The target is the bacterial enzyme blasticidin-S deaminase.

Target sequence: MKPLDFSELLVVAKENLNPKMTARNCEAGHVSCALQTTSGTIYTGVAITVPCGIGFCAEHAAIAAMINNDESRISKLVTVYKDGSILAPCGRCREFISQVDDQNDDCQILLENNIVATLAELLPEKWDKPVF

Starting nanobody, numbered sequentially along the chain: QVQLVESGGGLVQAGGSLRLSCAASGLTSSIKNMGWFRQAPGKEREFVAAILRSGYGFYADSVKGRFTISRDNSKNTQYLQMNSLKPEDTAVYYCAASTTLSIFRAKFYDYWGQGTQVTVSS

Co-folded model of the target and the binder:
């Protein structure tokens, strides 16, 4: 099974959007993440935004689904907003991707203007530096 | 629950065409994609094609350019148009439906049809 290119992964991320209010103060589905693992499996997730700092990023949800299926190595990842625009992962998400597998420095992330960056490029000075 | 019913299989000469149909019934609102897998004797079931609710199709490399997946949302039916058939396309073809967008892995498809035989003679 060949890896998807980013245009195909972006289609999956957009298909997964489902913006709605699930409660008075809970927005869900307005941000969607699609990732493909190094084995070729696709996982998706959506954001949950609530007050009091307890919501979830779309990337966190996709990663949780991946981990639940005994995978941790990500090849490609893209995140989209409900208007179809591409979002860069936030700092918490960059750190999370890094910590779930030592090989995820090579994870490719699609950014605006069709720019592709590795996680290593987006998180260059890690707090948990490698050995001397 | 979702039921999937396939039709359109059969025997065809190499270079010929077949059109497979798969009708879905039941609680279909949860289905995020539909697809086709195939299994030849002595081989594992392999991905052939899948289609999203938006109409976007994905194809295995071995069938790209020859097979076309489509859907008719008013009938909850998907179709696999198979052109330029080769003897290596001989297999049982299974319609499948998934409540996820994990397209390629059979294990993420929740509903399966009974299978329809496609035989391509040289």
């Amino acid at each position: 099974m060949k890896p998807l290119d980013f245009s195909e992964l972006l289609v999956v991320a957009k298909e997964n959007l489902n913006p709605k209010m699930t409660a008075r103060n809970c927005e869900a589905g307005h941000v969607s993440c699609a990732l493909q693992t190094t084995s070729g499996t696709i996982y998706t997730g959506v954001a949950i935004t609530v007050p009091c700092g307890i919501g979830f990023c779309a990337e966190h949800a996709a990663i949780a689904a991946m981990i639940n299926n005994d995978e941790s190595r990500i090849s490609k990842l893209v995140t989209v907003y409900k208007d179809g625009s591409i979002l860069a992962p936030c700092g918490r998400c960059r750190e999370f991707i890094s910590q779930v597998d030592d090989q995820n420095d090579d994870c490719q992330i699609l950014l605006e203007n069709n720019i592709v960056a590795t996680l290593a490029e987006l998180l260059p000075e890690k707090w948990d530096k490698p050995v001397f | 629950q979702v039921q999937l019913v396939e039709s359109g299989g059969g025997l065809v000469q190499a270079g010929g065409s077949l059109r497979l149909s798969c009708a879905a019934s039941g609680l279909t609102s949860s289905i995020k994609n539909m697809g086709w897998f195939r299994q030849a004797p002595g081989k594992e079931r392999e991905f052939v094609a899948a289609i999203l609710r938006s109409g976007y199709g994905f194809y295995a490399d071995s069938v790209k350019g020859r097979f076309t997946i489509s859907r008719d949302n008013s009938k909850n039916t998907q179709y696999l148009q198979m052109n330029s058939l080769k003897p290596e396309d001989t297999a049982v073809y299974y319609c499948a439906a998934s409540t996820t967008l994990s397209i390629f892995r059979a294990k993420f498809y929740d509903y399966w049809g009974q299978g329809t035989q496609v035989t391509v003679s040289s």

Every structure and binding effect described here is predicted by computation, not measured in a lab.

## Round 1: L101F

What happens when the nanobody's CDR3 leucine L101, which rests against V12, E15 and N16 on a target helix, becomes phenylalanine? The calculation strongly disfavors L101F. The ring keeps all three neighbors and also reaches the target's T44, so lost contacts do not explain the result. A flat, bulky side chain may simply fit less comfortably.

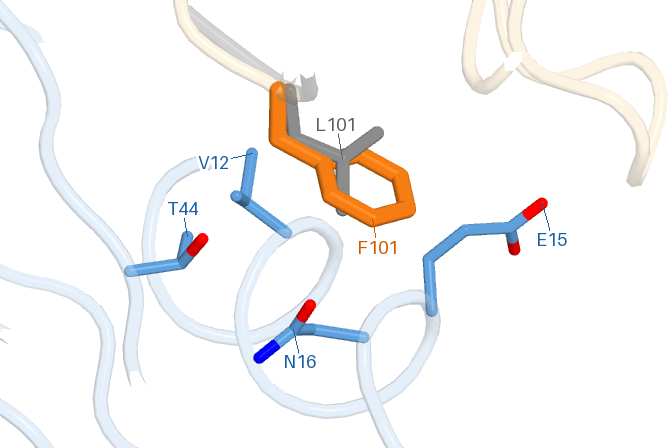
The L101F edit beside target residues V12, E15, N16 and T44, with the old side chain in gray, the new one in orange and target residues in blue. These views use one predicted model apiece and draw its polar contacts as dashes; the discussion ignores those that don't recur across predictions.

## Round 2: F108I

The binder's F108, also in CDR3, lies against the target's T41, Y43 and N69. How does isoleucine compare? F108I is disfavored. The smaller side chain only grazes that patch. Other contacts shift too: the binder's I103 gains a backbone hydrogen bond to the target's I42, while framework residue D61 loses its salt bridge to the target's K2. The broad ring probably helps seat the loop.

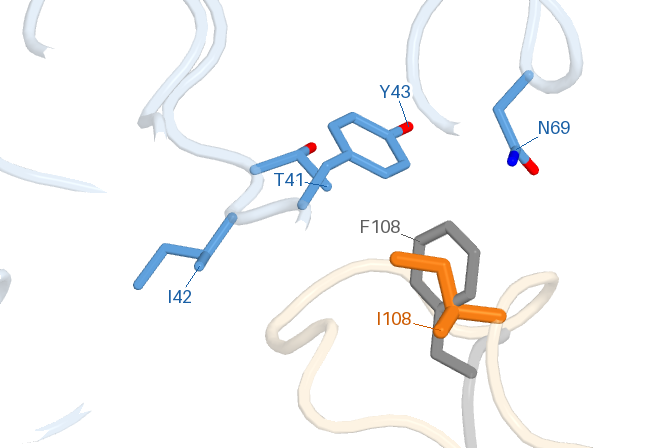
F108I with the target's T41, I42, Y43 and N69.

## Round 3: R105L

In CDR3, R105 touches the target's M1 and T41 and hydrogen-bonds to S39 and T41. What does leucine do in its place? R105L is heavily disfavored by the calculation. Leucine still touches M1 and T41 but cannot make those hydrogen bonds, and the binder's S102 loses its bond to the target's I42 backbone. This spot seems to suit a polar side chain.

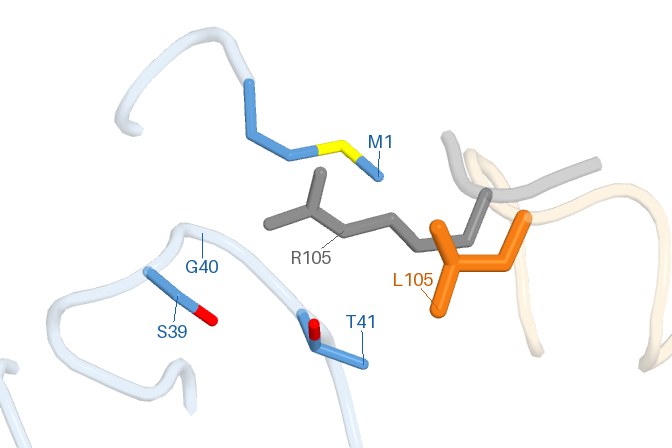
R105L near the target's M1, S39, G40 and T41.

## Round 4: L101S

How does a small, polar serine fare in place of the binder's L101, against the target's V12, E15 and N16? The calculation disfavors L101S by a wide margin. The complex has no reliable predicted arrangement, so there are no new contacts to inspect. Serine likely leaves too little hydrocarbon to cover the helix.

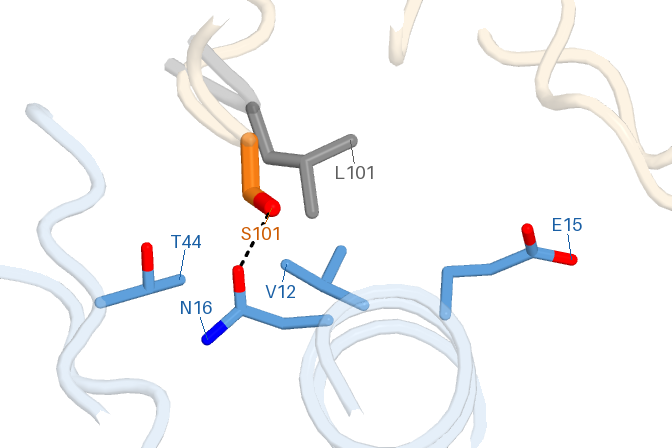
L101S alongside target residues V12, E15, N16 and T44.

## Round 5: L52F and R105N

The binder's L52, in CDR2, touches only the target's E15, while its R105 contacts M1, S39 and T41. What comes of making L52F and R105N together? The pair is favored and gives the new parent sequence. F52 spreads across the target's V11, V12 and E15, plausibly burying more nonpolar surface. N105 keeps a hydrogen bond to T41, which leucine could not. This round alone cannot divide the credit.

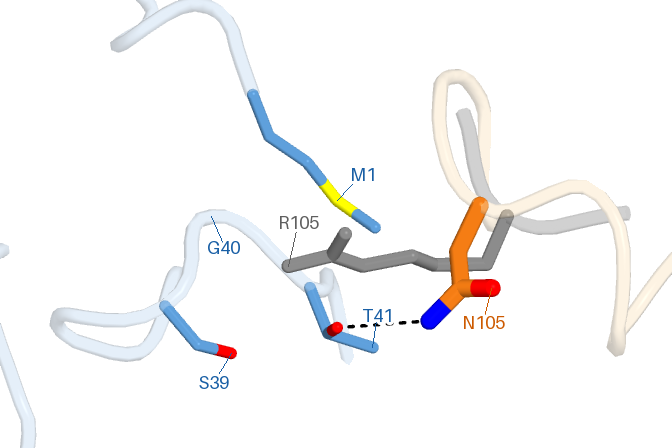
R105N with the target's M1, S39, G40 and T41.

## Round 6: L101Y

In this parent, the binder's L101 touches the target's V12, E15, N16 and T44. What is the effect of tyrosine there? L101Y is strongly disfavored. Y101 gains a hydrogen bond to the E15 backbone but leaves V12 and T44, and CDR2 residues R53 and S54 lose their backbone hydrogen bonds to E15. The large ring appears to unsettle the neighboring loop.

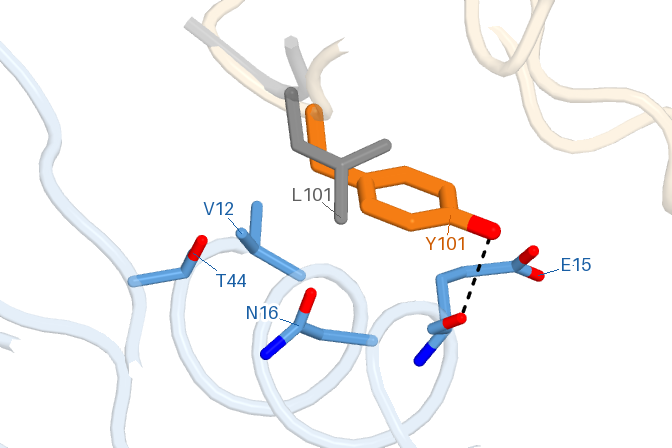
L101Y next to the target's V12, E15, N16 and T44.

## Round 7: S102I

The CDR3 residue S102 now only brushes T41 and I42 on a target strand. What if it becomes isoleucine? The calculation comes down heavily against S102I and cannot place the nanobody with confidence. A branched, nonpolar side chain may be awkward beside a strand whose backbone offers hydrogen bonds.

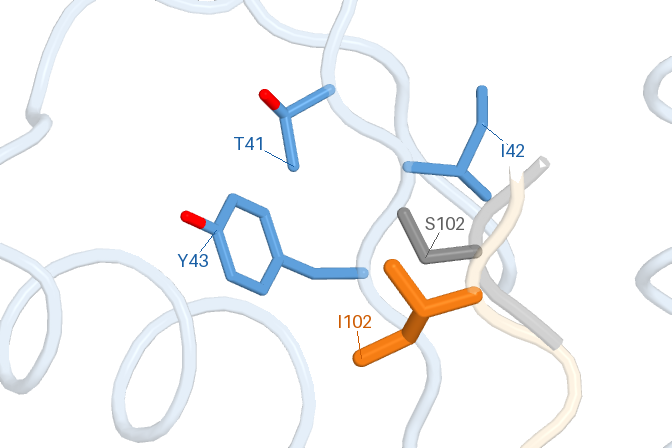
S102I beside target residues T41, I42 and Y43.

## Round 8: F58R and F108Y

The binder's F58, in CDR2, leans on the target's L4, and its F108 lies on T41, Y43 and N69. How do F58R and F108Y fare together? They are strongly disfavored, and no dependable binding geometry emerges. Putting a charge against leucine could be costly, as could fitting in an extra hydroxyl, but neither edit can be singled out.

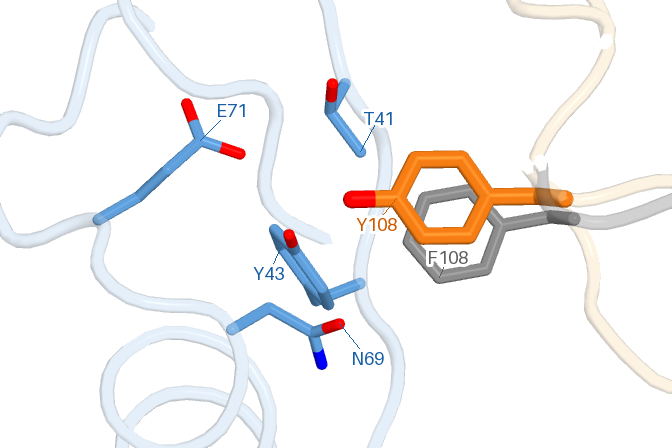
F108Y, overlaid on the parent's pose, with the target's T41, Y43, N69 and E71.

## Round 9: S102N

What does asparagine do in place of the binder's S102, with its faint contact to the target's T41 and I42? The calculation favors S102N, so it joins the parent sequence. N102 rests against I42 and hydrogen-bonds to its backbone. The binder's I103 and F104 come off I42, and I103 takes over from F58 on the target's L4. The amide probably has the reach and polarity to hold the strand's edge.

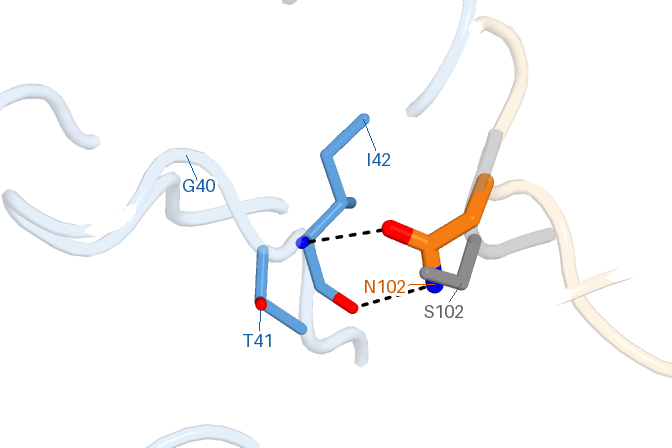
S102N with target residues G40, T41 and I42.

## Round 10: K32Y

In CDR1, K32 makes only glancing contact with the target's N16. How does tyrosine compare? K32Y is sharply disfavored. Y32 finds no lasting partner on the target, while the binder's I103 leaves the target's L4 and its F104 returns to I42. These small shifts do not readily explain so large a predicted loss.

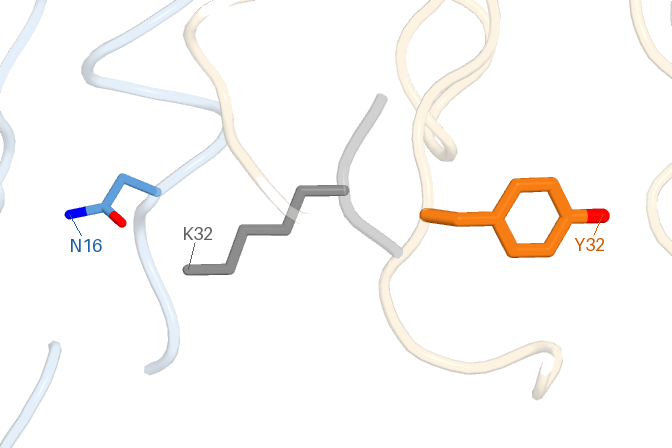
K32Y near the target's N16.

## Round 11: S54P and L101D

The binder's S54 hydrogen-bonds to the target's E15 through both backbone and side chain, and its L101 covers V12, E15 and N16. What follows from combining S54P and L101D? The calculation strongly disfavors the pair, leaving the binding mode unresolved. Proline has neither a backbone NH nor a hydroxyl to donate, and aspartate would bring a negative charge close to E15. Either could be responsible.

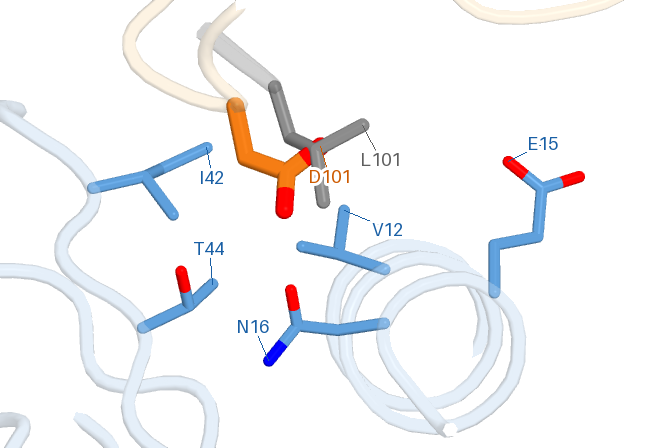
L101D among the target's V12, E15, N16, I42 and T44.

## Round 12: F104Y

The CDR3 ring of F104 sits against the target's K2 and L4. What difference does a hydroxyl make? F104Y is favored by the calculation and is carried into the parent sequence. Y104 gives up K2 but stays on L4, and it now touches and hydrogen-bonds to the target's E8. Tyrosine seems to suit this mixed surface, offering a ring to the leucine and a donor to the glutamate.

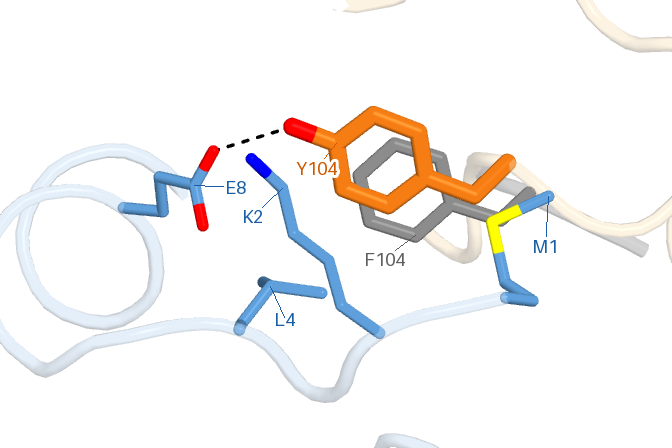
F104Y beside target residues M1, K2, L4 and E8.

## Round 13: F58D and N102G

The binder's F58 now lies against the target's E8, and its N102 holds the I42 backbone. What happens with F58D and N102G together? The combination is heavily disfavored, with no trustworthy model of the complex. Aspartate may repel E8, while glycine removes the amide and may loosen CDR3. Their separate costs are unknown.

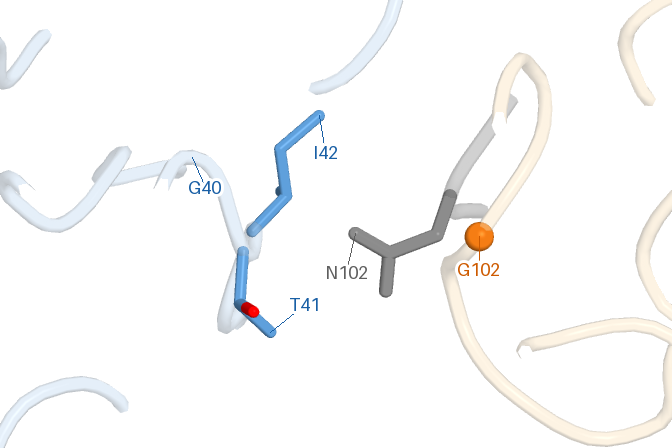
N102G, overlaid on the parent's pose, with the target's G40, T41 and I42.

## Round 14: F52L

The binder's F52 spans the target's V11, V12 and E15. What does returning it to leucine do? The calculation disfavors F52L. Leucine reaches only E15, and the binder's Y104 no longer rests against the target's E8. Since N105 stays in place, this shows that F52 contributes in its own right in this parent, probably by covering the two valines.

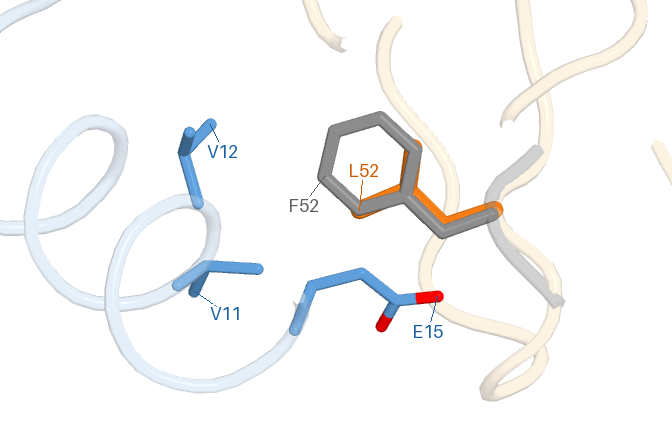
F52L against the target's V11, V12 and E15.

## Round 15: L101V

How does valine, one carbon shorter, compare with the binder's L101 on the target's V12, E15 and N16? L101V is disfavored by a large margin. Valine touches only V12, and the binder's Y104 again loses its close fit against the target's E8. With both larger and smaller replacements faring poorly, the site appears to select for leucine's length and shape.

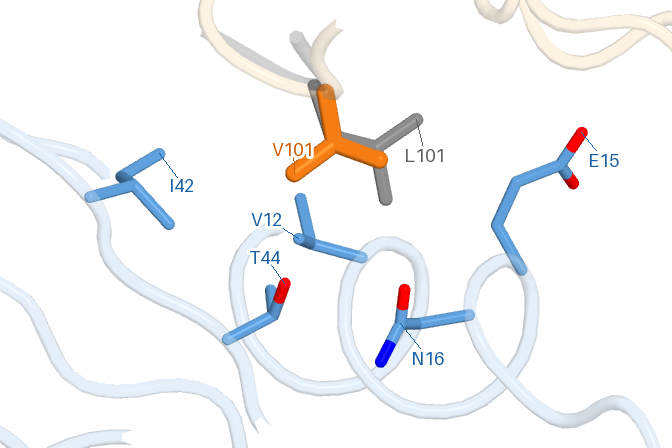
L101V with target residues V12, E15, N16, I42 and T44.

## Round 16: N102T

The binder's N102 touches the target's I42 and bonds to its backbone. What about threonine, another small polar residue? N102T is disfavored. T102 keeps no consistent contact with the target, although the binder's F58 picks up the target's V11. Polarity alone seems insufficient, as threonine, like serine, is probably too short to hold the strand steadily.

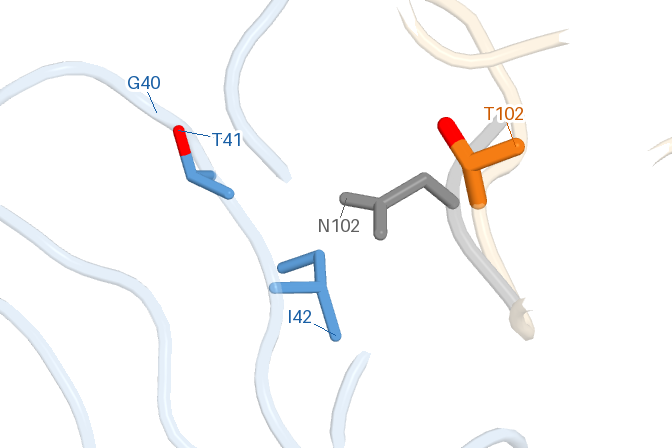
N102T beside the target's G40, T41 and I42.

## The resulting design

The best design is the parent sequence from round 12, carrying L52F, S102N, F104Y and R105N. The calculation favors it strongly over the starting nanobody and models its interface with confidence.

Final sequence: QVQLVESGGGLVQAGGSLRLSCAASGLTSSIKNMGWFRQAPGKEREFVAAIFRSGYGFYADSVKGRFTISRDNSKNTQYLQMNSLKPEDTAVYYCAASTTLNIYNAKFYDYWGQGTQVTVSS

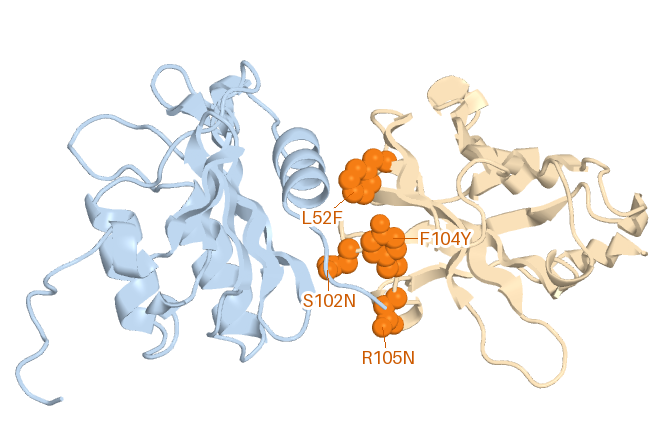
The whole final complex, with the target in pale blue, the binder in pale orange and side chains that differ from the start as orange spheres.

## What this target wants

The predictions favor a binder that covers the target helix running through E8 to N16 and holds the nearby strand at I42. On the helix, they favor an aromatic ring at binder position 52 over the target's V11 and V12, and leucine at 101 against V12, E15 and N16. The binder's R53 and S54 supply hydrogen bonds to the target's E15, and its Y56 adds cover on V11.

Around that core, the calculation prefers side chains that combine a close fit with a well-placed polar group: asparagine at 102 for the target's I42 backbone, and tyrosine at 104 for its L4 and E8. The binder's I103 on L4, F58 on E8, F108 on T41 and D61 salt bridge to K2 complete the modelled interface. Position 105 seems to prefer a polar residue, though N105 has no clear target contact in the final model and was never tested alone.

The predictions argue against replacing the binder's L101, whether with something larger, smaller or more polar. They also disfavor isoleucine or threonine at 102, leucine at 105, isoleucine at 108 and tyrosine at 32. A charge at 58 and proline at 54 look risky, but that evidence comes only from paired edits.